Substitutions in a nanobody against limonene-1,2-epoxide hydrolase

The target, limonene-1,2-epoxide hydrolase: MSPIDTVQSFVASWRQNRAAINDSVRRYLAPDCIYENVGLSRTCGPEEAIAFFDQFATQIPFESIDVTMLAIATQGDTVLTERIDDIKAADGTTLVSLRVMGIFKLHDGKIHAWRDYFDTAPFATR

The starting nanobody, numbered sequentially along the chain: DVQLVESGGGLVQPGGSLRLSCAASGDISNILSMGWYRQAPGKQRELVATIWSGGLRIYADSVKGRFTISRDNAKNTVYLQMNSLRPEDTAVYYCNAFKSISPSNFPDYWGQGTLVTVSS

This is the structural model for those sequences.
Amino acid sequence: MSPIDTVQSFVASWRQNRAAINDSVRRYLAPDCIYENVGLSRTCGPEEAIAFFDQFATQIPFESIDVTMLAIATQGDTVLTERIDDIKAADGTTLVSLRVMGIFKLHDGKIHAWRDYFDTAPFATR
Amino acid sequence: DVQLVESGGGLVQPGGSLRLSCAASGDISNILSMGWYRQAPGKQRELVATIWSGGLRIYADSVKGRFTISRDNAKNTVYLQMNSLRPEDTAVYYCNAFKSISPSNFPDYWGQGTLVTVSS
């Protein structure tokens, strides 16, 4: 499976529900994967990432993320994405929509680094 | 630790208005967002509204256009203005705060709740 196919499969799973997001995180993230929402959060490994999602859900109670892939490219084992991530409640309401540049670094079919860059000003004052 | 104290609940007729307040005290540094949830008898707790320190506001679809969340940073207090109240808005309303202690540690805190009853 190509690095692009791996990343597309990973993000495509997010549209279903929270359980599917958690399962995809456990399936695709390496045990040492650094996941960053750059400027906001940083976790290591799948279980810390899931814990972050649980914490995030207390304020933005999302059930799914509907990803629109605007562009995707690769350089070796690095996958670069431009996305719109629509963070949705269980009733299908879009709670927040983020325009994201994401970087994924793969090794042996696992994601070892995942960095999402988006405008963080709505979430936090400097 | 953060302490959250809600006030402003009460009995109101349909179509009426109430304003809830949530005062935060204790270790209030690094609060990233604050907000309101509600729980009606026999139902799960659900989002009403949140306000993030950068100004982002999130509303449940059922309250959009009727409820407004706002913040007074000087008083560390978040308000929920509830207009055009309906019987289905009857619930205990809980304040919540979300802190960023570190990039990997985001504890949340809950108030004790304030009852809102909408009935004729």

All structures here are computer models, and every effect on binding is predicted from them rather than measured.

1. The first candidate carries p.Ser33Asn in CDR1, and it probably binds about as well as the starting design. Asparagine keeps the hydrogen bond that serine makes to the target's Gln59, so the two neutral, polar side chains seem to do the same job. Nearby, the binder's Asn96 loses its bond to that glutamine while Leu47 comes to rest against it. The starting design remains the incumbent.

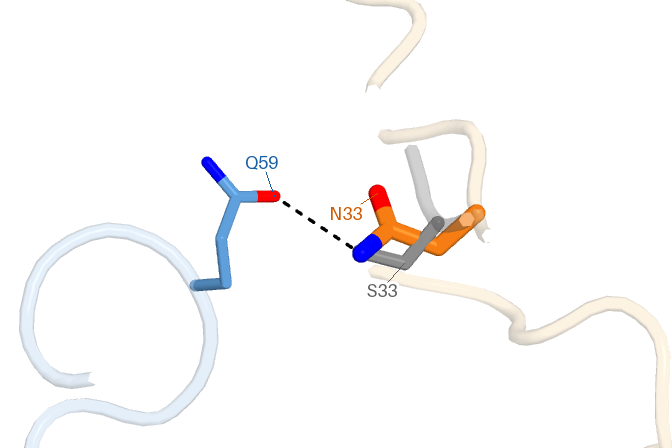
The binder's p.Ser33Asn beside the target's Gln59, with the old side chain in gray, the new one in orange and target residues in blue. Only one of the repeated predictions is pictured each time, with dashes for its possible hydrogen bonds; the text follows the consensus of the predictions, so the two can differ.

2. This candidate combines p.Asn30Gly and p.Ser33Ala in CDR1 with p.Asp108Asn in CDR3, and the predicted effect on binding is favorable. Residue 30 has no steady target contact either way, and Ala33 trades serine's hydrogen bond for packing against the target's Gln59. Asp108 only grazes the target's Thr58, whereas Asn108 packs against it and hydrogen-bonds to both Thr58 and Gln59. An amide can donate hydrogen bonds as well as accept them, which may help, but no substitution can be credited alone. All three enter the new incumbent.

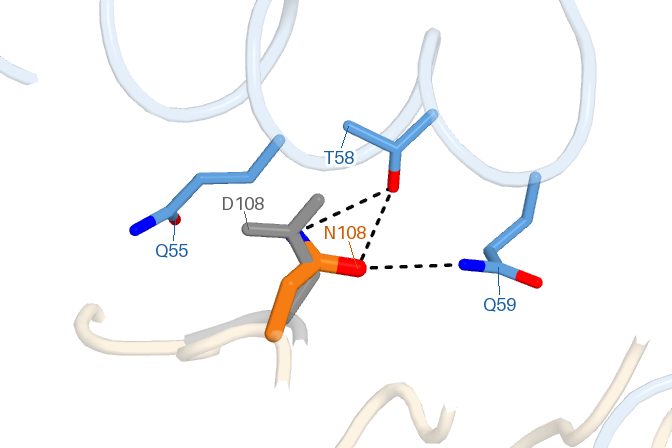
The binder's p.Asp108Asn with the target's Gln55, Thr58 and Gln59.

3. Next comes p.Ala33Asp, which appears in the model to impair binding. Aspartate lies against the target's Gln59 as alanine does, without recovering the hydrogen bond that serine and asparagine make. The binder's Thr50 also stops packing on that glutamine. A plausible reading is that this site tolerates small neutral residues but poorly compensates a partly buried charge. Ala33 stays.

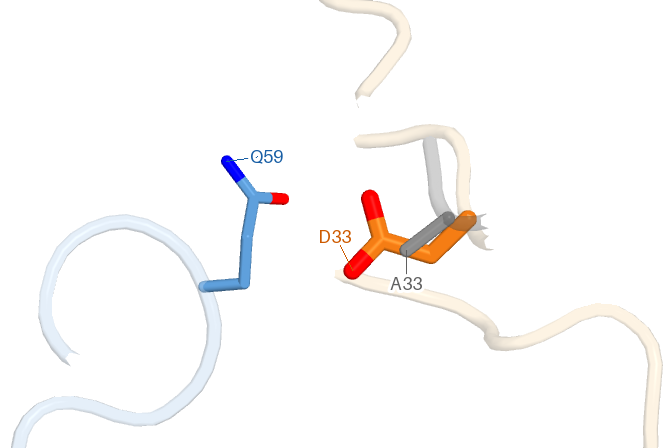
The binder's p.Ala33Asp next to the target's Gln59.

4. Under p.Phe106Leu in CDR3, predicted affinity goes down. Phenylalanine spans the target's Ser41, Phe52 and Gln55, and its backbone hydrogen-bonds to Gln55. Leucine keeps only the Phe52 contact. The binder's Asn108 picks up bonds to Gln55 while losing the one to Thr58, but that evidently falls short of making up the difference. The broad ring seems to cover this patch better than a smaller, branched side chain, and the incumbent keeps it.

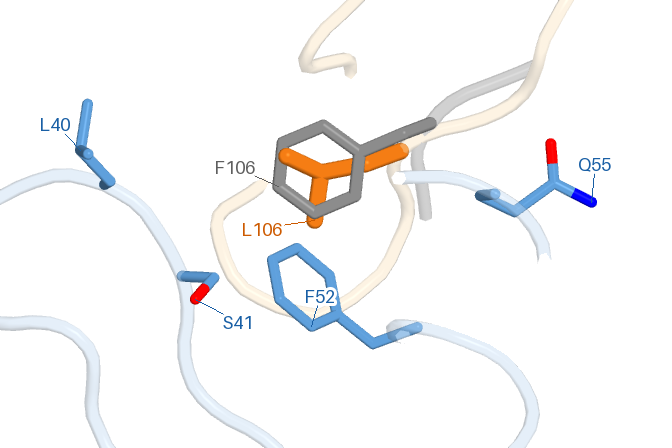
The binder's p.Phe106Leu with the target's Leu40, Ser41, Phe52 and Gln55.

5. Here is what p.Pro103Arg in CDR3 does: it leaves computed affinity about the same. Like proline, arginine packs against the target's Ser41 and Arg42 and keeps the backbone-to-backbone hydrogen bond with Arg42. It also reaches the target's Gly39, bonding to its backbone, for no clear gain. The shared main-chain pairing may matter more here than the side chain. The incumbent is unchanged.

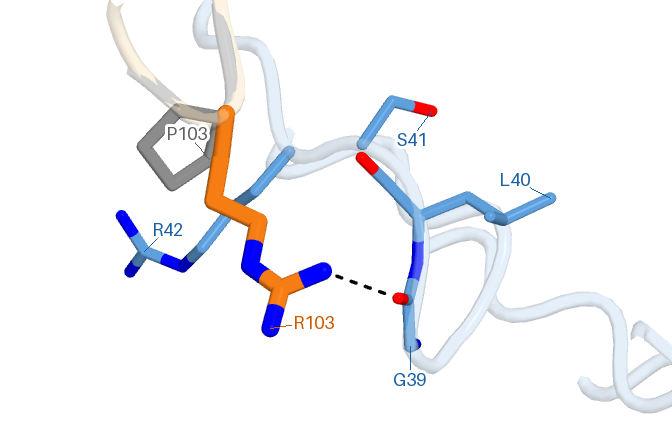
The binder's p.Pro103Arg alongside the target's Gly39, Leu40, Ser41 and Arg42.

6. The p.Trp52Ile variant, altered in CDR2, probably binds far worse. Tryptophan lies against the target's Phe56, Gln59, Ile60 and Phe123, bridging two parts of the target chain. With isoleucine, the model finds no convincing placement for the nanobody, so there are no new contacts to inspect. Greasiness alone apparently cannot replace the large, flat indole ring. Trp52 is retained.

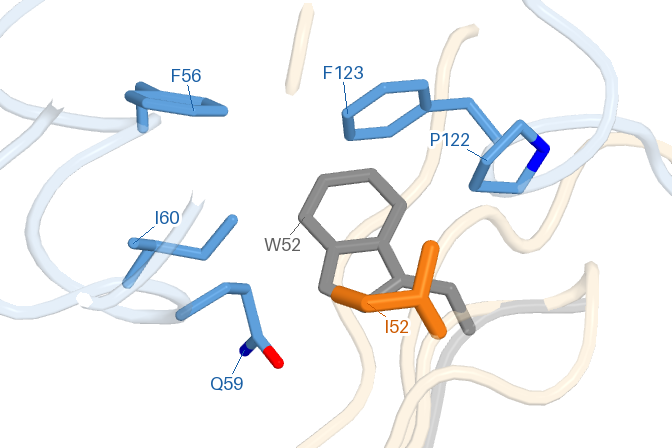
The site of the binder's p.Trp52Ile, with the target's Phe56, Gln59, Ile60, Pro122 and Phe123.

7. Taken together, p.Gly30Asn, p.Trp52Phe and p.Asn108His are predicted to be unfavorable. Residue 30 again makes no steady contact. The binder's Phe52 still touches the target's Ile60 and Phe123 but loses Phe56 and Gln59. His108 packs on the target's Thr58 and Gln59 and bonds to the backbone of Gln55, giving up asparagine's hydrogen bonds to the first two. Either the smaller ring at 52 or the altered bonding at 108 could be costly, and this candidate cannot separate them. None of the three is kept.

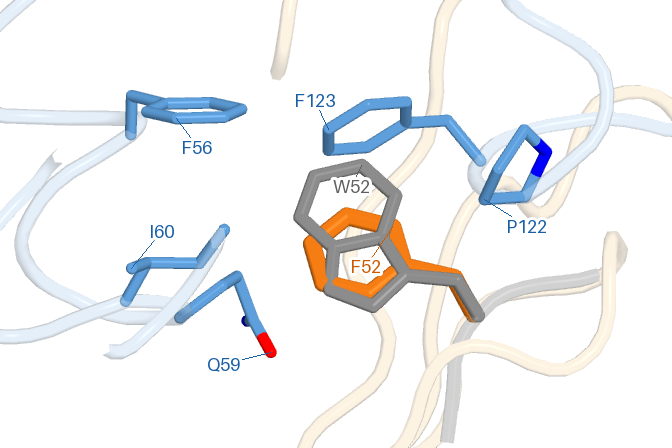
The binder's p.Trp52Phe with the target's Phe56, Gln59, Ile60, Pro122 and Phe123.

8. Modeled here are p.Asn96Asp, p.Phe98Leu and p.Phe106Leu, all in CDR3, and together they appear to weaken binding. Asp96 preserves the hydrogen bond to the target's Gln59. Leu98 stays against the target's Gln55 and Gln59 but no longer reaches Phe56, while Leu106 loses Ser41 and only brushes the target's Phe52 and Gln55. Since p.Phe106Leu lowers predicted affinity by itself, the effects of the other two remain uncertain. The incumbent stands.

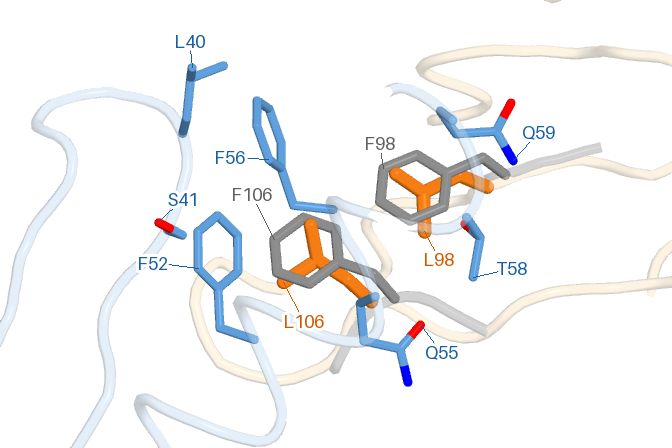
The binder's p.Phe106Leu and p.Phe98Leu with the target's Leu40, Ser41, Phe52, Gln55, Phe56, Thr58 and Gln59.

9. With p.Ile58Tyr in CDR2, expected affinity goes up. Isoleucine touches the target's Ile60 and Leu95, while tyrosine keeps Leu95 and exchanges Ile60 for Pro61. Aromatic rings often stack well against proline, which may explain the gain. The binder's Leu47 and Thr50 also make new contacts with the target's Gln59, and Ser53 bonds to the backbone of the target's Thr125, although some packing on the target's Thr58 is lost. This candidate becomes the incumbent.

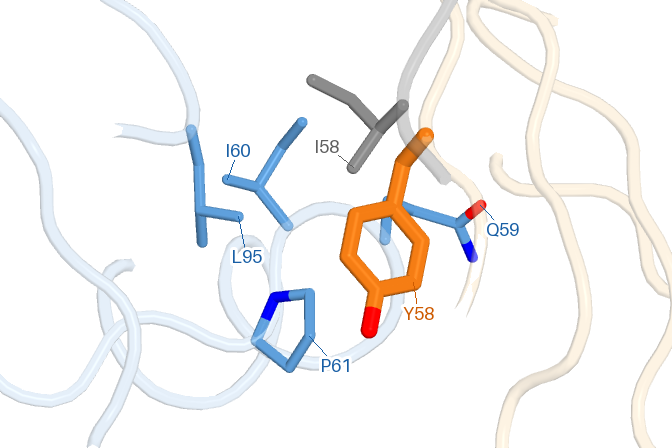
The binder's p.Ile58Tyr with the target's Gln59, Ile60, Pro61 and Leu95.

10. The substitution p.Phe98Glu in CDR3 sharply lowers predicted affinity. Phenylalanine packs against the target's Gln55 and Gln59. Glutamate keeps the first contact and turns the second into a hydrogen bond, while the binder's Asn108 loses its bond to the target's Thr58. Glutamines are polar at their tips, but their carbon stems offer a surface for a ring. Replacing that ring with a charge that must shed water probably costs more than the new bond returns. Phe98 stays.

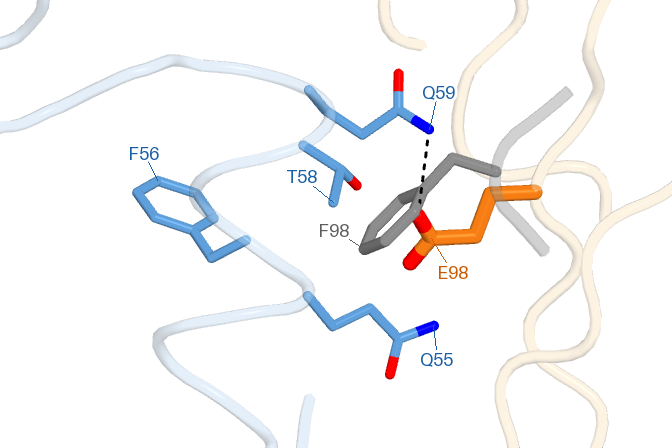
The binder's p.Phe98Glu with the target's Gln55, Phe56, Thr58 and Gln59.

11. The p.Asn105Gln variant, also in CDR3, probably binds about as well as the incumbent. Asparagine makes only glancing contact with the target's Gln55, and the longer glutamine finds no steady partner. The binder's Pro103 slips off the target's Ser41 at no evident cost. Position 105 seems peripheral, and the substitution is not carried forward.

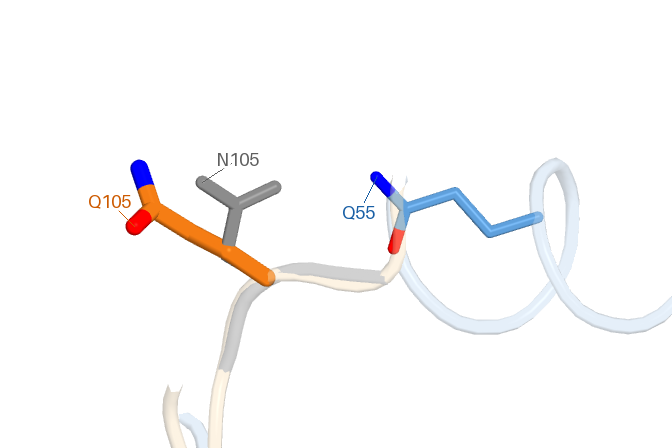
The binder's p.Asn105Gln near the target's Gln55.

12. For p.Leu32Phe in CDR1, the computed effect on binding is unfavorable. Leucine just skims the target's Phe123 and Ala124, whereas phenylalanine packs against Leu40 and Ala124. Elsewhere, the binder's Ser53 loses its bond to the backbone of the target's Thr125, and Pro103 leaves the target's Ser41, though Phe98 and Asn105 gain contacts. The larger ring may nudge neighboring loops, but the contacts do not clearly explain the decline. Leu32 remains.

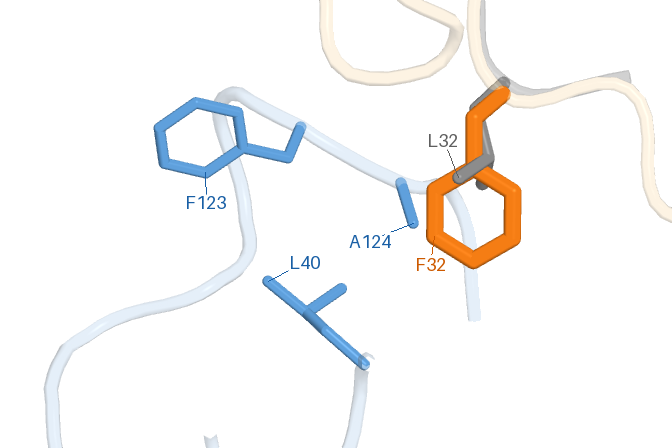
The binder's p.Leu32Phe with the target's Leu40, Phe123 and Ala124.

13. This candidate carries p.Trp52Asn, which appears in the model to impair binding severely. The nanobody adopts a different pose, in which asparagine bonds to the backbone of the target's Ala57 and packs on Thr58. Tryptophan's contacts with the target's Phe56, Gln59, Ile60 and Phe123 are gone. Alongside the isoleucine result, this suggests that the large aromatic side chain anchors the whole binding orientation. The incumbent keeps Trp52.

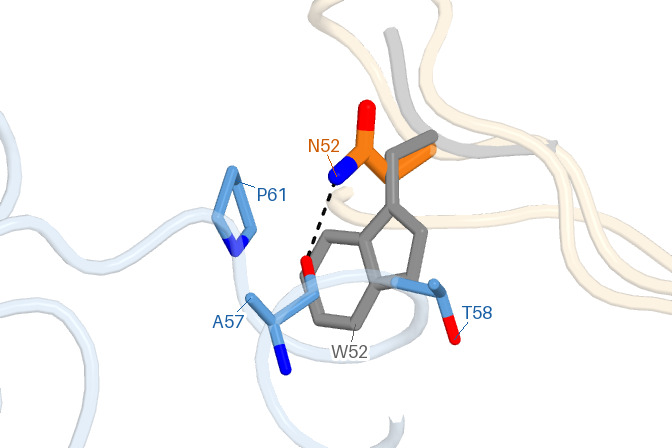
The binder's p.Trp52Asn with the target's Ala57, Thr58 and Pro61, showing the old binder overlaid on the new pose.

14. Under p.Gly55Asn in CDR2, predicted affinity holds steady. Glycine makes a backbone-to-backbone hydrogen bond with the target's Pro122, which asparagine only lightly touches. The binder's neighboring Ser53, Gly54 and Leu56 keep their backbone bonds to the target's Pro122 and Phe123, perhaps making this one dispensable. Gly55 stays.

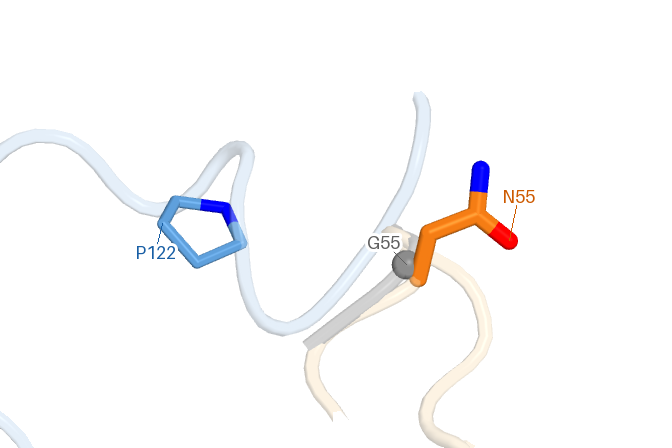
The binder's p.Gly55Asn beside the target's Pro122.

15. As for p.Tyr58Leu, it lowers modeled affinity. Leucine touches the target's Ile60 but loses both of tyrosine's partners, Pro61 and Leu95. The binder's Leu47 and Thr50 also stop packing against the target's Gln59. Neither isoleucine nor leucine packs on Pro61, which supports the inference that a ring suits this position by spanning the proline and Leu95. Tyr58 is retained.

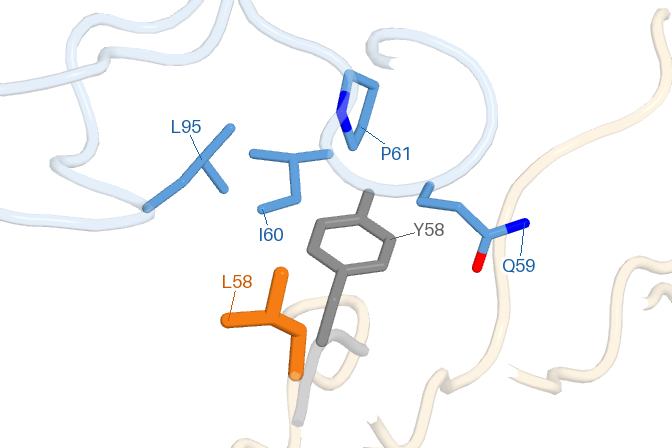
The binder's p.Tyr58Leu with the target's Gln59, Ile60, Pro61 and Leu95.

The best design overall is candidate 9, carrying p.Asn30Gly, p.Ser33Ala, p.Ile58Tyr and p.Asp108Asn. It is predicted to bind far better than the starting nanobody, with a confidently modeled interface.

Its sequence: DVQLVESGGGLVQPGGSLRLSCAASGDISGILAMGWYRQAPGKQRELVATIWSGGLRYYADSVKGRFTISRDNAKNTVYLQMNSLRPEDTAVYYCNAFKSISPSNFPNYWGQGTLVTVSS

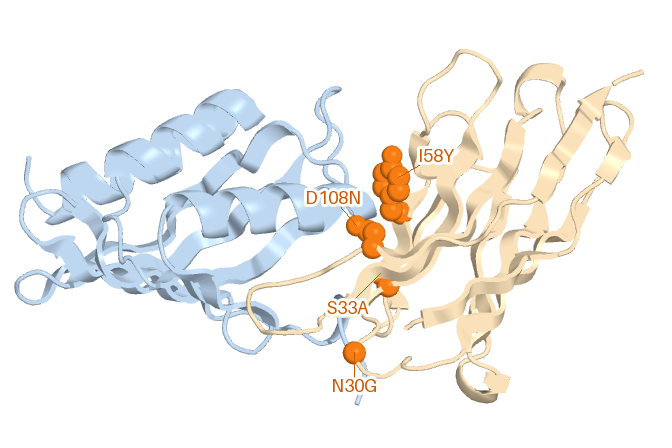
The final complex, with the target in pale blue, the binder in pale orange and side chains that differ from the start as orange spheres.

The predictions favor a binder that lays aromatic rings on and around the target's helix from Phe52 to Gln59. The binder's Trp52 bridges the target's Phe56, Gln59, Ile60 and Phe123, and its Phe98 covers the target's Gln55 and Gln59. The binder's Phe106 spans the target's Ser41, Phe52 and Gln55, while its Tyr58 rests on the target's Pro61 and Leu95.

Around the target's Gln59, the models favor neutral partners: a small residue at binder position 33, and hydrogen bonds from the binder's Thr50, Asn96 and Asn108, although the value of those three is never isolated. Backbone pairing holds CDR2 to the target's Pro122 and Phe123, and CDR3 to its Arg42. Binder positions 55, 103 and 105 each tolerate the substitution tried, without predicted gain.

The predictions argue against swapping those four rings for smaller, nonaromatic side chains, placing an acid at binder position 33 or 98, or enlarging the binder's Leu32 to phenylalanine. The binder's Asp61 also sits near the target's Asp91, a possible repulsion that remains untested.